How do you bind a patch of protein that is greasy in the middle and charged around the edge? That was the problem posed by a DUF982 domain-containing protein from Rhizobium. Its helices presented leucines, alanines and an isoleucine, bordered by acidic and basic side chains, so a partner had to cover hydrocarbon without stranding polar groups away from water.

The target sequence was: MNWHRSDNFAPLILVFHGQQKYRQIRSLRQMAEVLIAAWPSFDGEEYLTAAKICLDAHLGTCSVNEARIALIRAAAEANIPVITVVPAICDEQSSIVEGGASLVKGVHSA

The starting design, a 78-residue minibinder, was: NKKKEEESESEELLMFLLAIIKVLIGVFKSKGSDDLAAKLEDVLRKAKSGMSVEDTQEAVNKVIAEYREERERRRAAG

Folding the sequences together gives this model.
Amino acid sequence: MNWHRSDNFAPLILVFHGQQKYRQIRSLRQMAEVLIAAWPSFDGEEYLTAAKICLDAHLGTCSVNEARIALIRAAAEANIPVITVVPAICDEQSSIVEGGASLVKGVHSA
Amino acid sequence: NKKKEEESESEELLMFLLAIIKVLIGVFKSKGSDDLAAKLEDVLRKAKSGMSVEDTQEAVNKVIAEYREERERRRAAG
Repeated sequence: MNWHRSDNFAPLILVFHGQQKYRQIRSLRQMAEVLIAAWPSFDGEEYLTAAKICLDAHLGTCSVNEARIALIRAAAEANIPVITVVPAICDEQSSIVEGGASLVKGVHSA
Repeated sequence: NKKKEEESESEELLMFLLAIIKVLIGVFKSKGSDDLAAKLEDVLRKAKSGMSVEDTQEAVNKVIAEYREERERRRAAG
């Protein structure tokens, strides 16, 4: 019904290798766009899961945070570096500024 | 035509739904699962023809479940 209510999630930055380009992803729309237009490979199981979860979240039958997690896993499968916001700290603007490495602590053991 | 923008929010949701189904079709073709891709193409056609969002989601999930069951059988076989 109100599919716009919670389409946003804590930002991710995907760093596409070899093009020195990054994409900030903070919504289901942006997630779908990179899965459709920017993904380097279509045969991954995590890619399939990310596409499925994106659909489910778009339709409101799972949370947008589940979609965010699925995108992170698909990016890891495709060897796309991801910068994530640390969930326990609301440093939405600055944690990623230090060169992106500090968000690795939120992912753990990178 | 700003007033039509509010009605086009429903249309935008449909466009996302269709776009994701198209991604899934591509995934199955890439994996060599043309039969499953054809099933998703049928789901896409029905969604464009007004099949409910809930029924569309169920149909997509069923196709994905078939793929995963087939994959598990093939892995067990060798």

Every structure and outcome here was computed, with the modelled interface as the basis for judgment; nothing was measured. At the start, binder helix 1 lay across the hydrophobic patch, while helix 3 reached target residues including Glu45, Lys52 and Asp56. Each trial made substitutions in the incumbent, the best design up to that point.

## Trial 1: E12P and Q57F

The predicted outcome for E12P with Q57F, against the starting design, was a large loss. Binder Gln57, in helix 3, had hydrogen-bonded to target Asp56 and Thr61, while Glu12, in helix 1, only grazed the target. The variant could not be placed reliably, so its contacts were unknown. Proline can disrupt a helix and phenylalanine cannot make those hydrogen bonds, so either might have been responsible. Neither was kept.

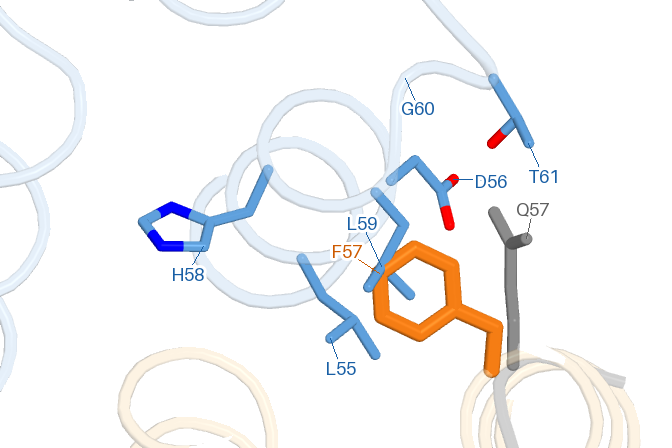
Q57F, with the variant laid onto the earlier pose, shows the old side chain in gray, the new in orange, and target residues including Asp56, Leu59 and Thr61 in blue. Throughout, dashed lines are the polar contacts of just the one model drawn; the text goes by what most predictions agree on, which may be fewer bonds.

## Trial 2: E12W and K31Q

For the E12W and K31Q variant, the computed affinity declined. In binder helix 1, Trp12 found target Ala32, but Gln31 lost the hydrogen bond that Lys31 had made to the backbone of target Asp43. The binder also shifted, trading several hydrophobic contacts for others. The blame could not be divided, and the incumbent stayed.

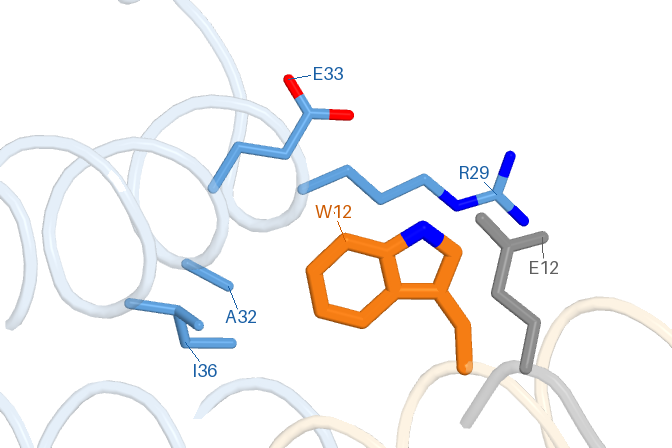
E12W is shown near target Arg29, Ala32 and Ile36, with the old binder laid onto the new pose.

## Trial 3: I20M

With I20M, the modelled complex seemed about as tightly bound. In the middle of binder helix 1, Ile20 had rested against target Cys54 and Leu55; methionine met Ala32 and Ala51 instead. It looked like an even exchange of nonpolar contacts, and the incumbent was unchanged.

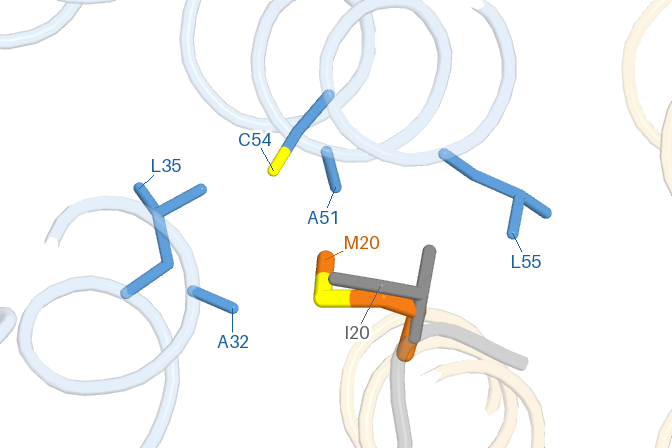
I20M is shown among target Ala32, Ala51, Cys54 and Leu55.

## Trial 4: R71K

R71K made predicted binding essentially no different. In binder helix 3, lysine gave up arginine's packing against target Glu45 but preserved the salt bridge, as one positive side chain often can for another. The incumbent kept Arg71.

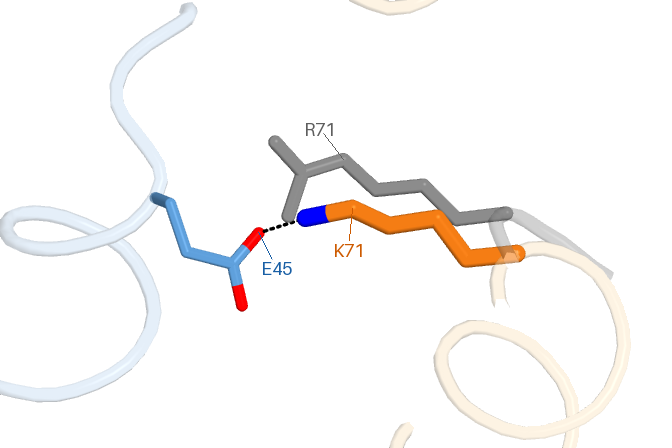
R71K is shown beside target Glu45.

## Trial 5: L17F and I20V

Next came L17F with I20V, and the computed verdict was an impaired binder. Binder Leu17 had contacted target Leu55, and phenylalanine extended to His58 and Leu59 too. Binder Val20 kept target Leu55 but exchanged Cys54 for Ile36, and binder Asn61 gained a hydrogen bond to target Asp56. These contacts did not explain the loss. Both helix 1 substitutions were dropped.

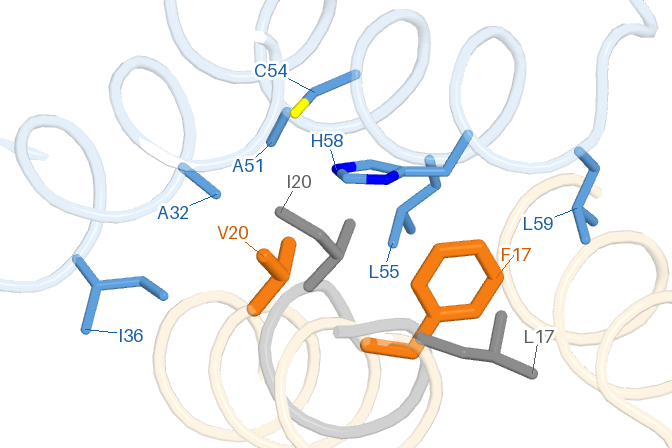
L17F and I20V are shown with target residues including Ile36, Cys54, Leu55, His58 and Leu59.

## Trial 6: L13Q and F16N

Here L13Q and F16N were examined, and predicted binding was diminished. In binder helix 1, Leu13 had covered target His58 and Leu59, and Phe16 had lain against target Arg29 and His58. Gln13 made only glancing contacts, Asn16 retained just His58, and binder Tyr67 lost its hydrogen bond to target Glu45. Polar amides probably covered this surface poorly, though neither was tested alone. The incumbent stood.

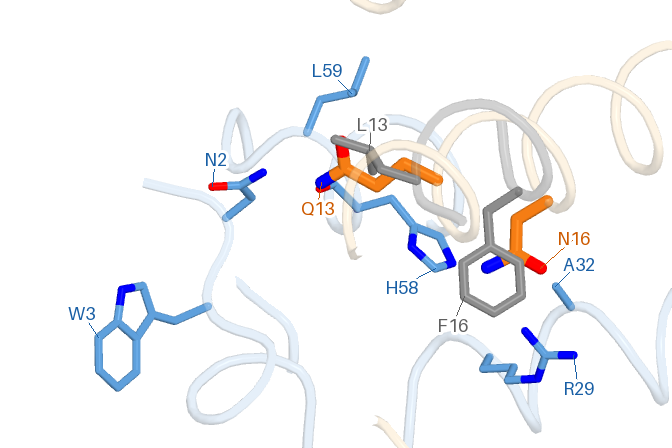
L13Q and F16N are shown near target Asn2, Arg29, His58 and Leu59.

## Trial 7: L24M

The predicted outcome for L24M, set against the incumbent, was a gain. Binder Leu24, in helix 1, had sat against target Ala51, whereas methionine reached Leu48 and Lys52. Helix 3 also gained contacts, with binder Gln57 meeting target Leu55 and binder Val60 meeting target Lys52. A lysine has a hydrocarbon stem beneath its charge, and a longer, unbranched methionine plausibly fitted along it better. This variant became the incumbent.

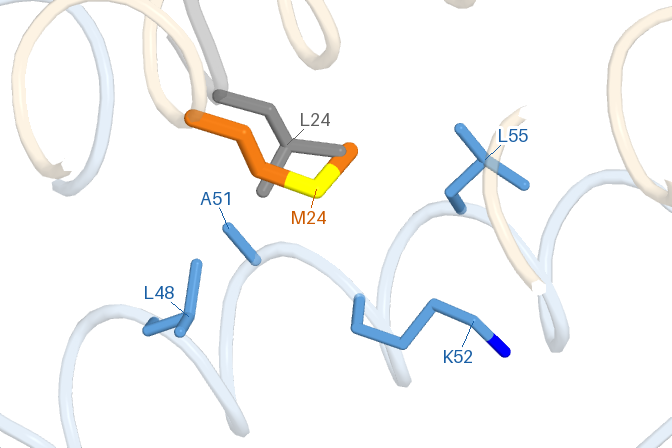
L24M is shown among target Leu48, Ala51, Lys52 and Leu55.

## Trial 8: V53A

For the V53A variant, the expected affinity held steady. Binder Val53, in helix 3, had leaned on target Leu59, which alanine scarcely reached. That contact apparently contributed little, perhaps because other binder residues also covered Leu59. Val53 remained.

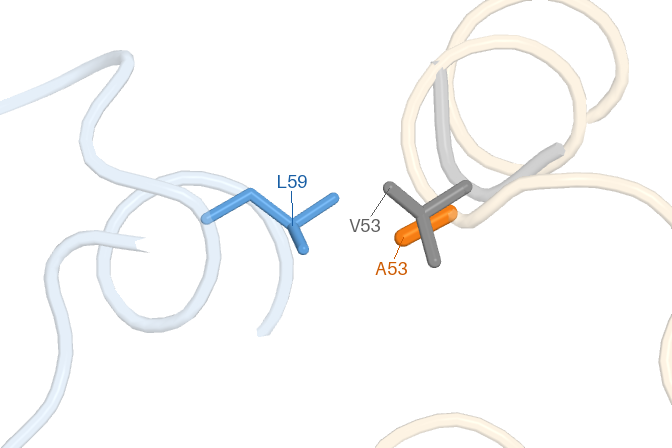
V53A is shown beside target Leu59.

## Trial 9: R71I

With R71I, the modelled complex seemed about as tightly bound as the incumbent. Isoleucine removed the binder's salt bridge from this position to target Glu45 and left only a faint contact. An ion pair at an interface's edge competes with water, which may be why it was dispensable. The substitution was not adopted.

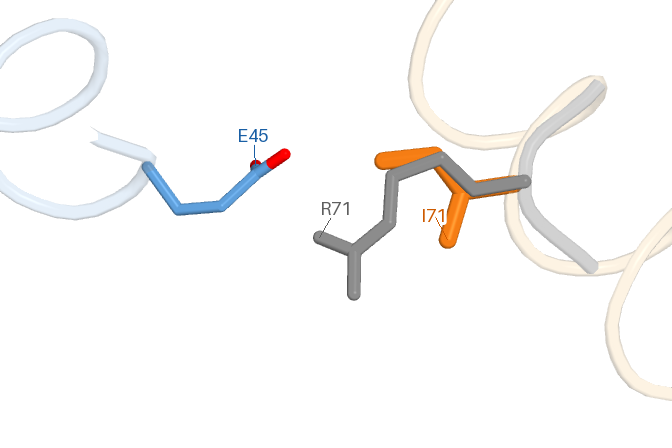
R71I is shown near target Glu45.

## Trial 10: I64L and R68M

I64L and R68M together made predicted binding weaker. In binder helix 3, Leu64 met target Leu48 and Lys52 just as isoleucine had, while Met68 lost arginine's slight contact with target Thr49. Nearby, target Lys52 lost both its packing with binder Val60 and its hydrogen bond with binder Asn61. That looser hold may explain the result, but it could not be traced to one substitution. Both were discarded.

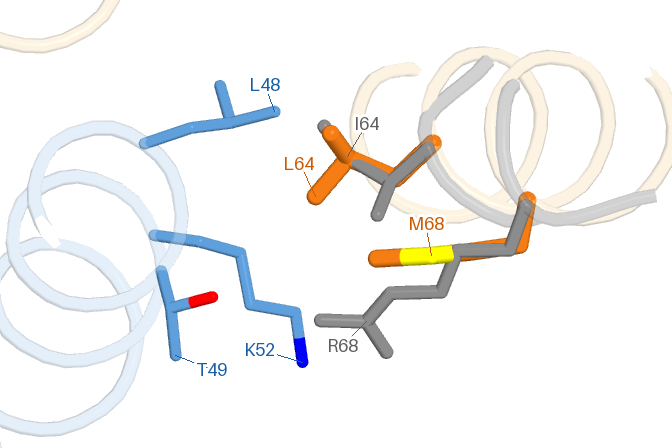
I64L and R68M are shown with target Leu48, Thr49 and Lys52.

## Trial 11: Q57S

For Q57S, the computed verdict was a severely impaired binder. Binder Gln57 had done double duty, lying against target Leu55 and Leu59 while hydrogen-bonding to Asp56 and Thr61. Serine only brushed this region, and helix 1 contacts rearranged as well, with binder Ile20 losing target Leu55. Polarity alone was apparently insufficient without the length to reach. The incumbent kept its glutamine.

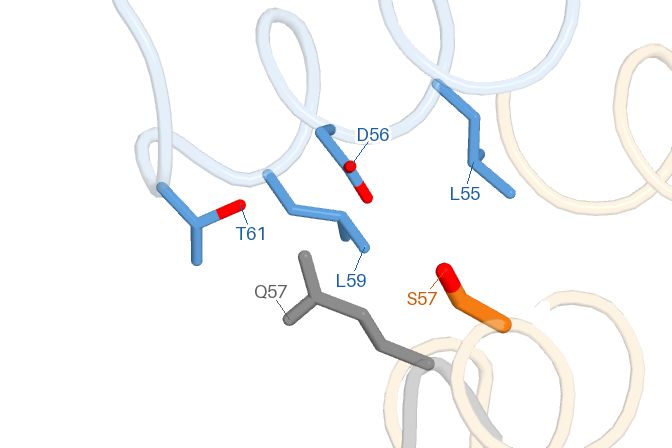
Q57S is shown with target Leu55, Asp56, Leu59 and Thr61.

## Trial 12: Q57H and R71Y

Here Q57H and R71Y were examined, and predicted binding was largely unaffected. Binder His57 still contacted target Leu55, Leu59 and Thr61 and hydrogen-bonded to Asp56, although the bond to Thr61 was gone. Binder Tyr71 rested against target Glu45 without a salt bridge. Histidine seemed able to do most of glutamine's job, but the pair did not displace the incumbent.

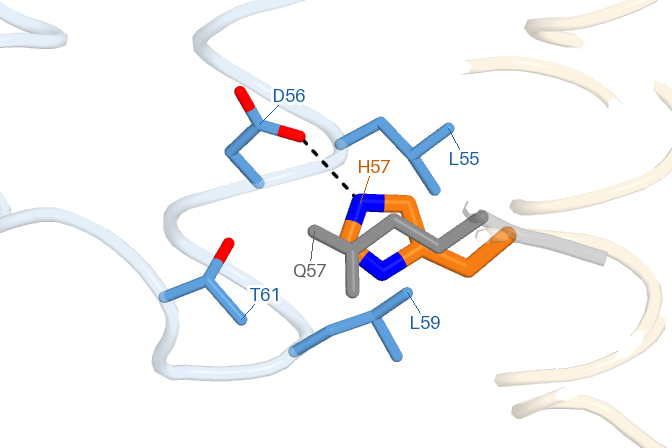
Q57H is shown among target Leu55, Asp56, Leu59 and Thr61.

## Trial 13: K4L

The predicted outcome for K4L, compared with the incumbent, was a wash. Near the beginning of binder helix 1, neither lysine nor leucine made lasting contact with the target, so the added hydrocarbon presumably had nothing to cover. Lys4 stayed.

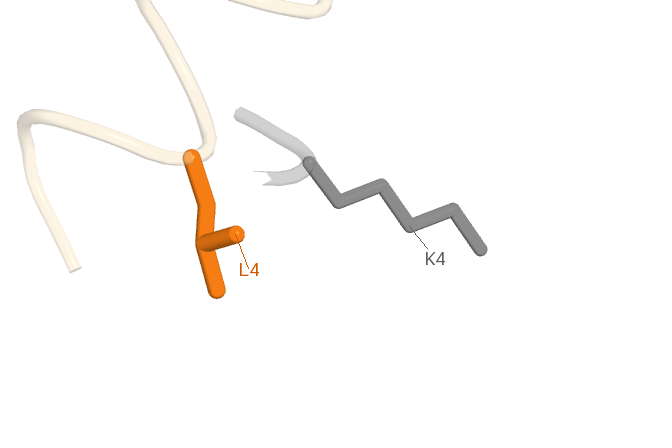
K4L is shown with the old binder laid onto the new pose and no target residue near enough to draw.

## Trial 14: R71K

For R71K, now in the design carrying Met24, the computed affinity held steady. Binder Lys71 preserved both the packing and the salt bridge with target Glu45. The result matched the position's earlier tolerance, and arginine was retained.

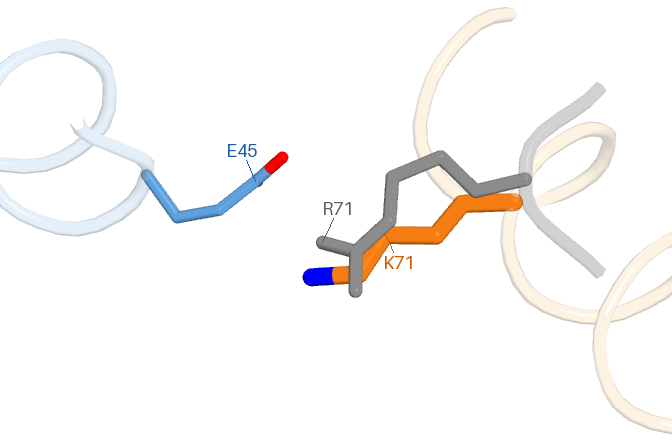
R71K is shown next to target Glu45.

## Trial 15: I20M and V27A

With I20M and V27A, the modelled complex seemed more tightly bound. In the incumbent, binder Ile20 contacted target Ile36, Ala51 and Leu55; methionine kept these and added Ala32 and Cys54. Binder Ala27 still met target Tyr47 and Leu48, as valine had. Binder Val23 also gained target Ala51, and binder Lys31 gained target Leu48.

Recall that I20M alone had been neutral. Perhaps the smaller residue at 27 let helix 1 settle so that methionine fitted better. But V27A was never tried alone, and Met24 had arrived in the meantime, so the credit remained uncertain. Both substitutions entered the incumbent.

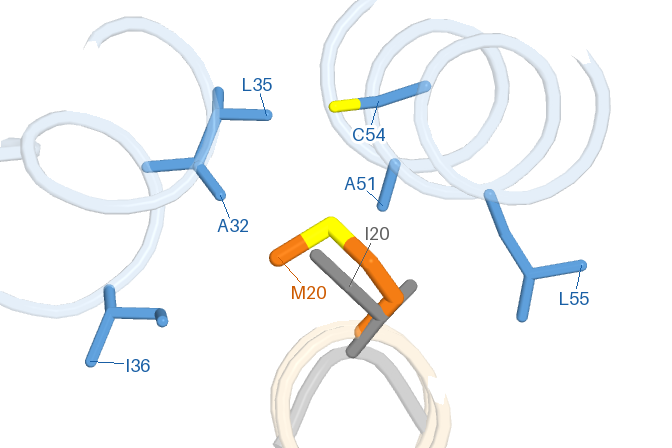
I20M is shown among target Ala32, Ile36, Ala51, Cys54 and Leu55.

## Trial 16: L17M and S30A

L17M and S30A together made predicted binding stronger. Binder Met17 lay against target Leu55, and binder Ala30 against the target loop residues Phe42 and Asp43, the same partners as before. The contacts therefore did not explain the gain. Methionine's flexibility might have helped, as might alanine's greater preference for a helix. The pair was carried forward.

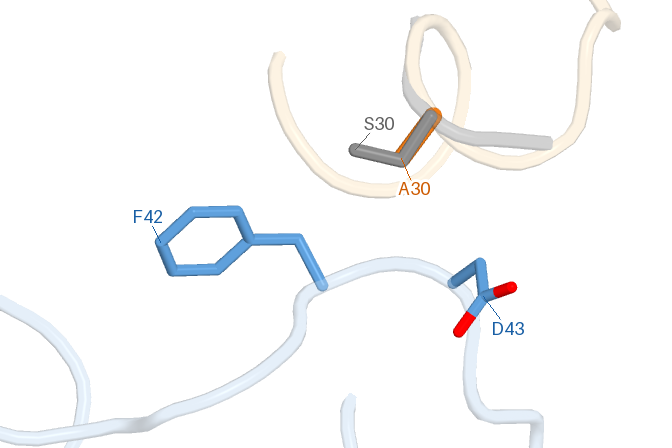
S30A is shown beside target Phe42 and Asp43.

## Trial 17: E12K and V23A

Then came E12K with V23A, and the computed verdict was an equivalent binder. Binder Glu12 had only skimmed target Arg29, and lysine made no persistent contact. Binder Val23 had nestled against target Ile36, Tyr47 and Ala51, which alanine hardly reached. The contacts did not reveal why this lost packing cost so little. Neither substitution was kept.

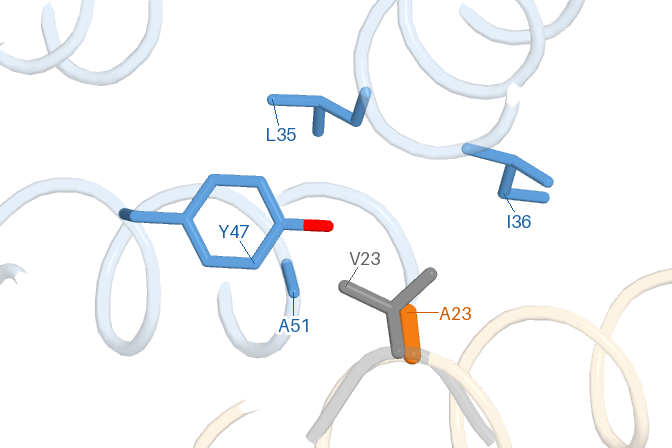
V23A is shown near target Leu35, Ile36, Tyr47 and Ala51.

## Trial 18: Q57Y

Here Q57Y was examined, and predicted binding was about the same. Binder Tyr57 kept the hydrogen bonds to target Asp56 and Thr61 and lay against Leu55, Leu59 and Thr61. Binder Val53 lost its packing with target Leu59, as did binder Lys31 with target Glu45. An aromatic ring thus seemed acceptable here when it carried a hydrogen-bonding group. The incumbent remained.

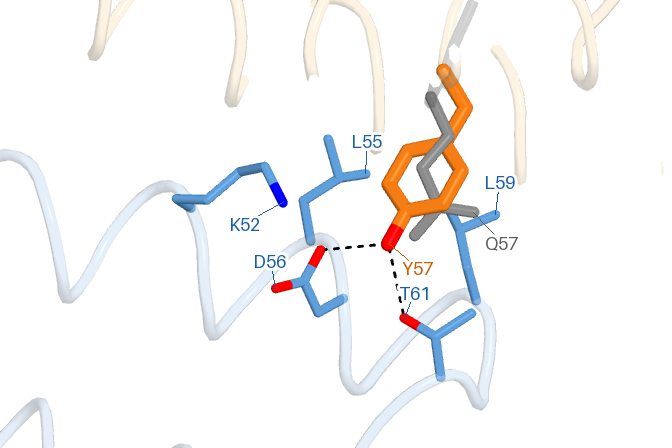
Q57Y is shown with target Lys52, Leu55, Asp56, Leu59 and Thr61.

## The design and its lessons

The best design came from trial 16 and carried L17M, I20M, L24M, V27A and S30A, all in helix 1. It was predicted to bind far better than the start, with a confidently modelled interface.

Its sequence was: NKKKEEESESEELLMFMLAMIKVMIGAFKAKGSDDLAAKLEDVLRKAKSGMSVEDTQEAVNKVIAEYREERERRRAAG

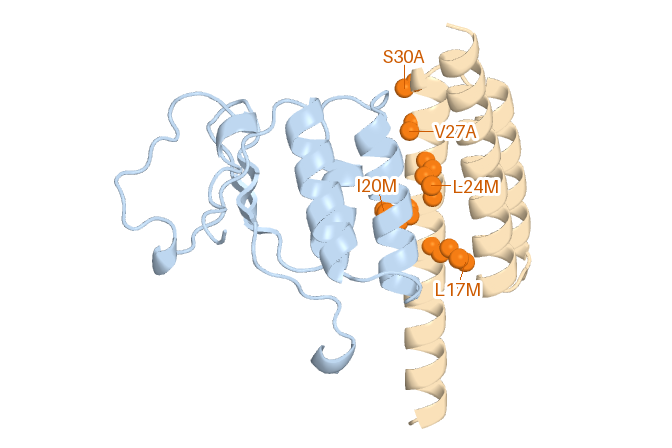
The whole final complex is shown with the target in pale blue, the binder in pale orange, and side chains that differ from the start as orange spheres.

So what did this target want? Along binder helix 1, the predictions favored a nonpolar face: Leu13 and Phe16 near target His58 and Leu59, flexible methionines at 17, 20 and 24 over the central patch, and small alanines at 27 and 30. Of those gains, only Met24's was isolated. Binder Lys31 finished the helix's contacts by bonding to the target's Asp43 backbone and pairing with Glu45.

On helix 3, they favored a residue at 57 long enough to cover target Leu59 and hydrogen-bond to Asp56, with glutamine, tyrosine and apparently histidine all serving. Binder Val60, Asn61 and Ile64 held target Lys52, and binder Tyr67 bonded to target Glu45. Binder positions 4, 53 and 71 tolerated what was tried.

The clearest thing to avoid was shortening binder residue 57 to serine. With less certainty, because these came in pairs, the predictions also argued against phenylalanine at 17 or 57, proline or tryptophan at 12, polar amides at 13, 16 or 31, valine at 20, and substitutions that loosened the hold on target Lys52.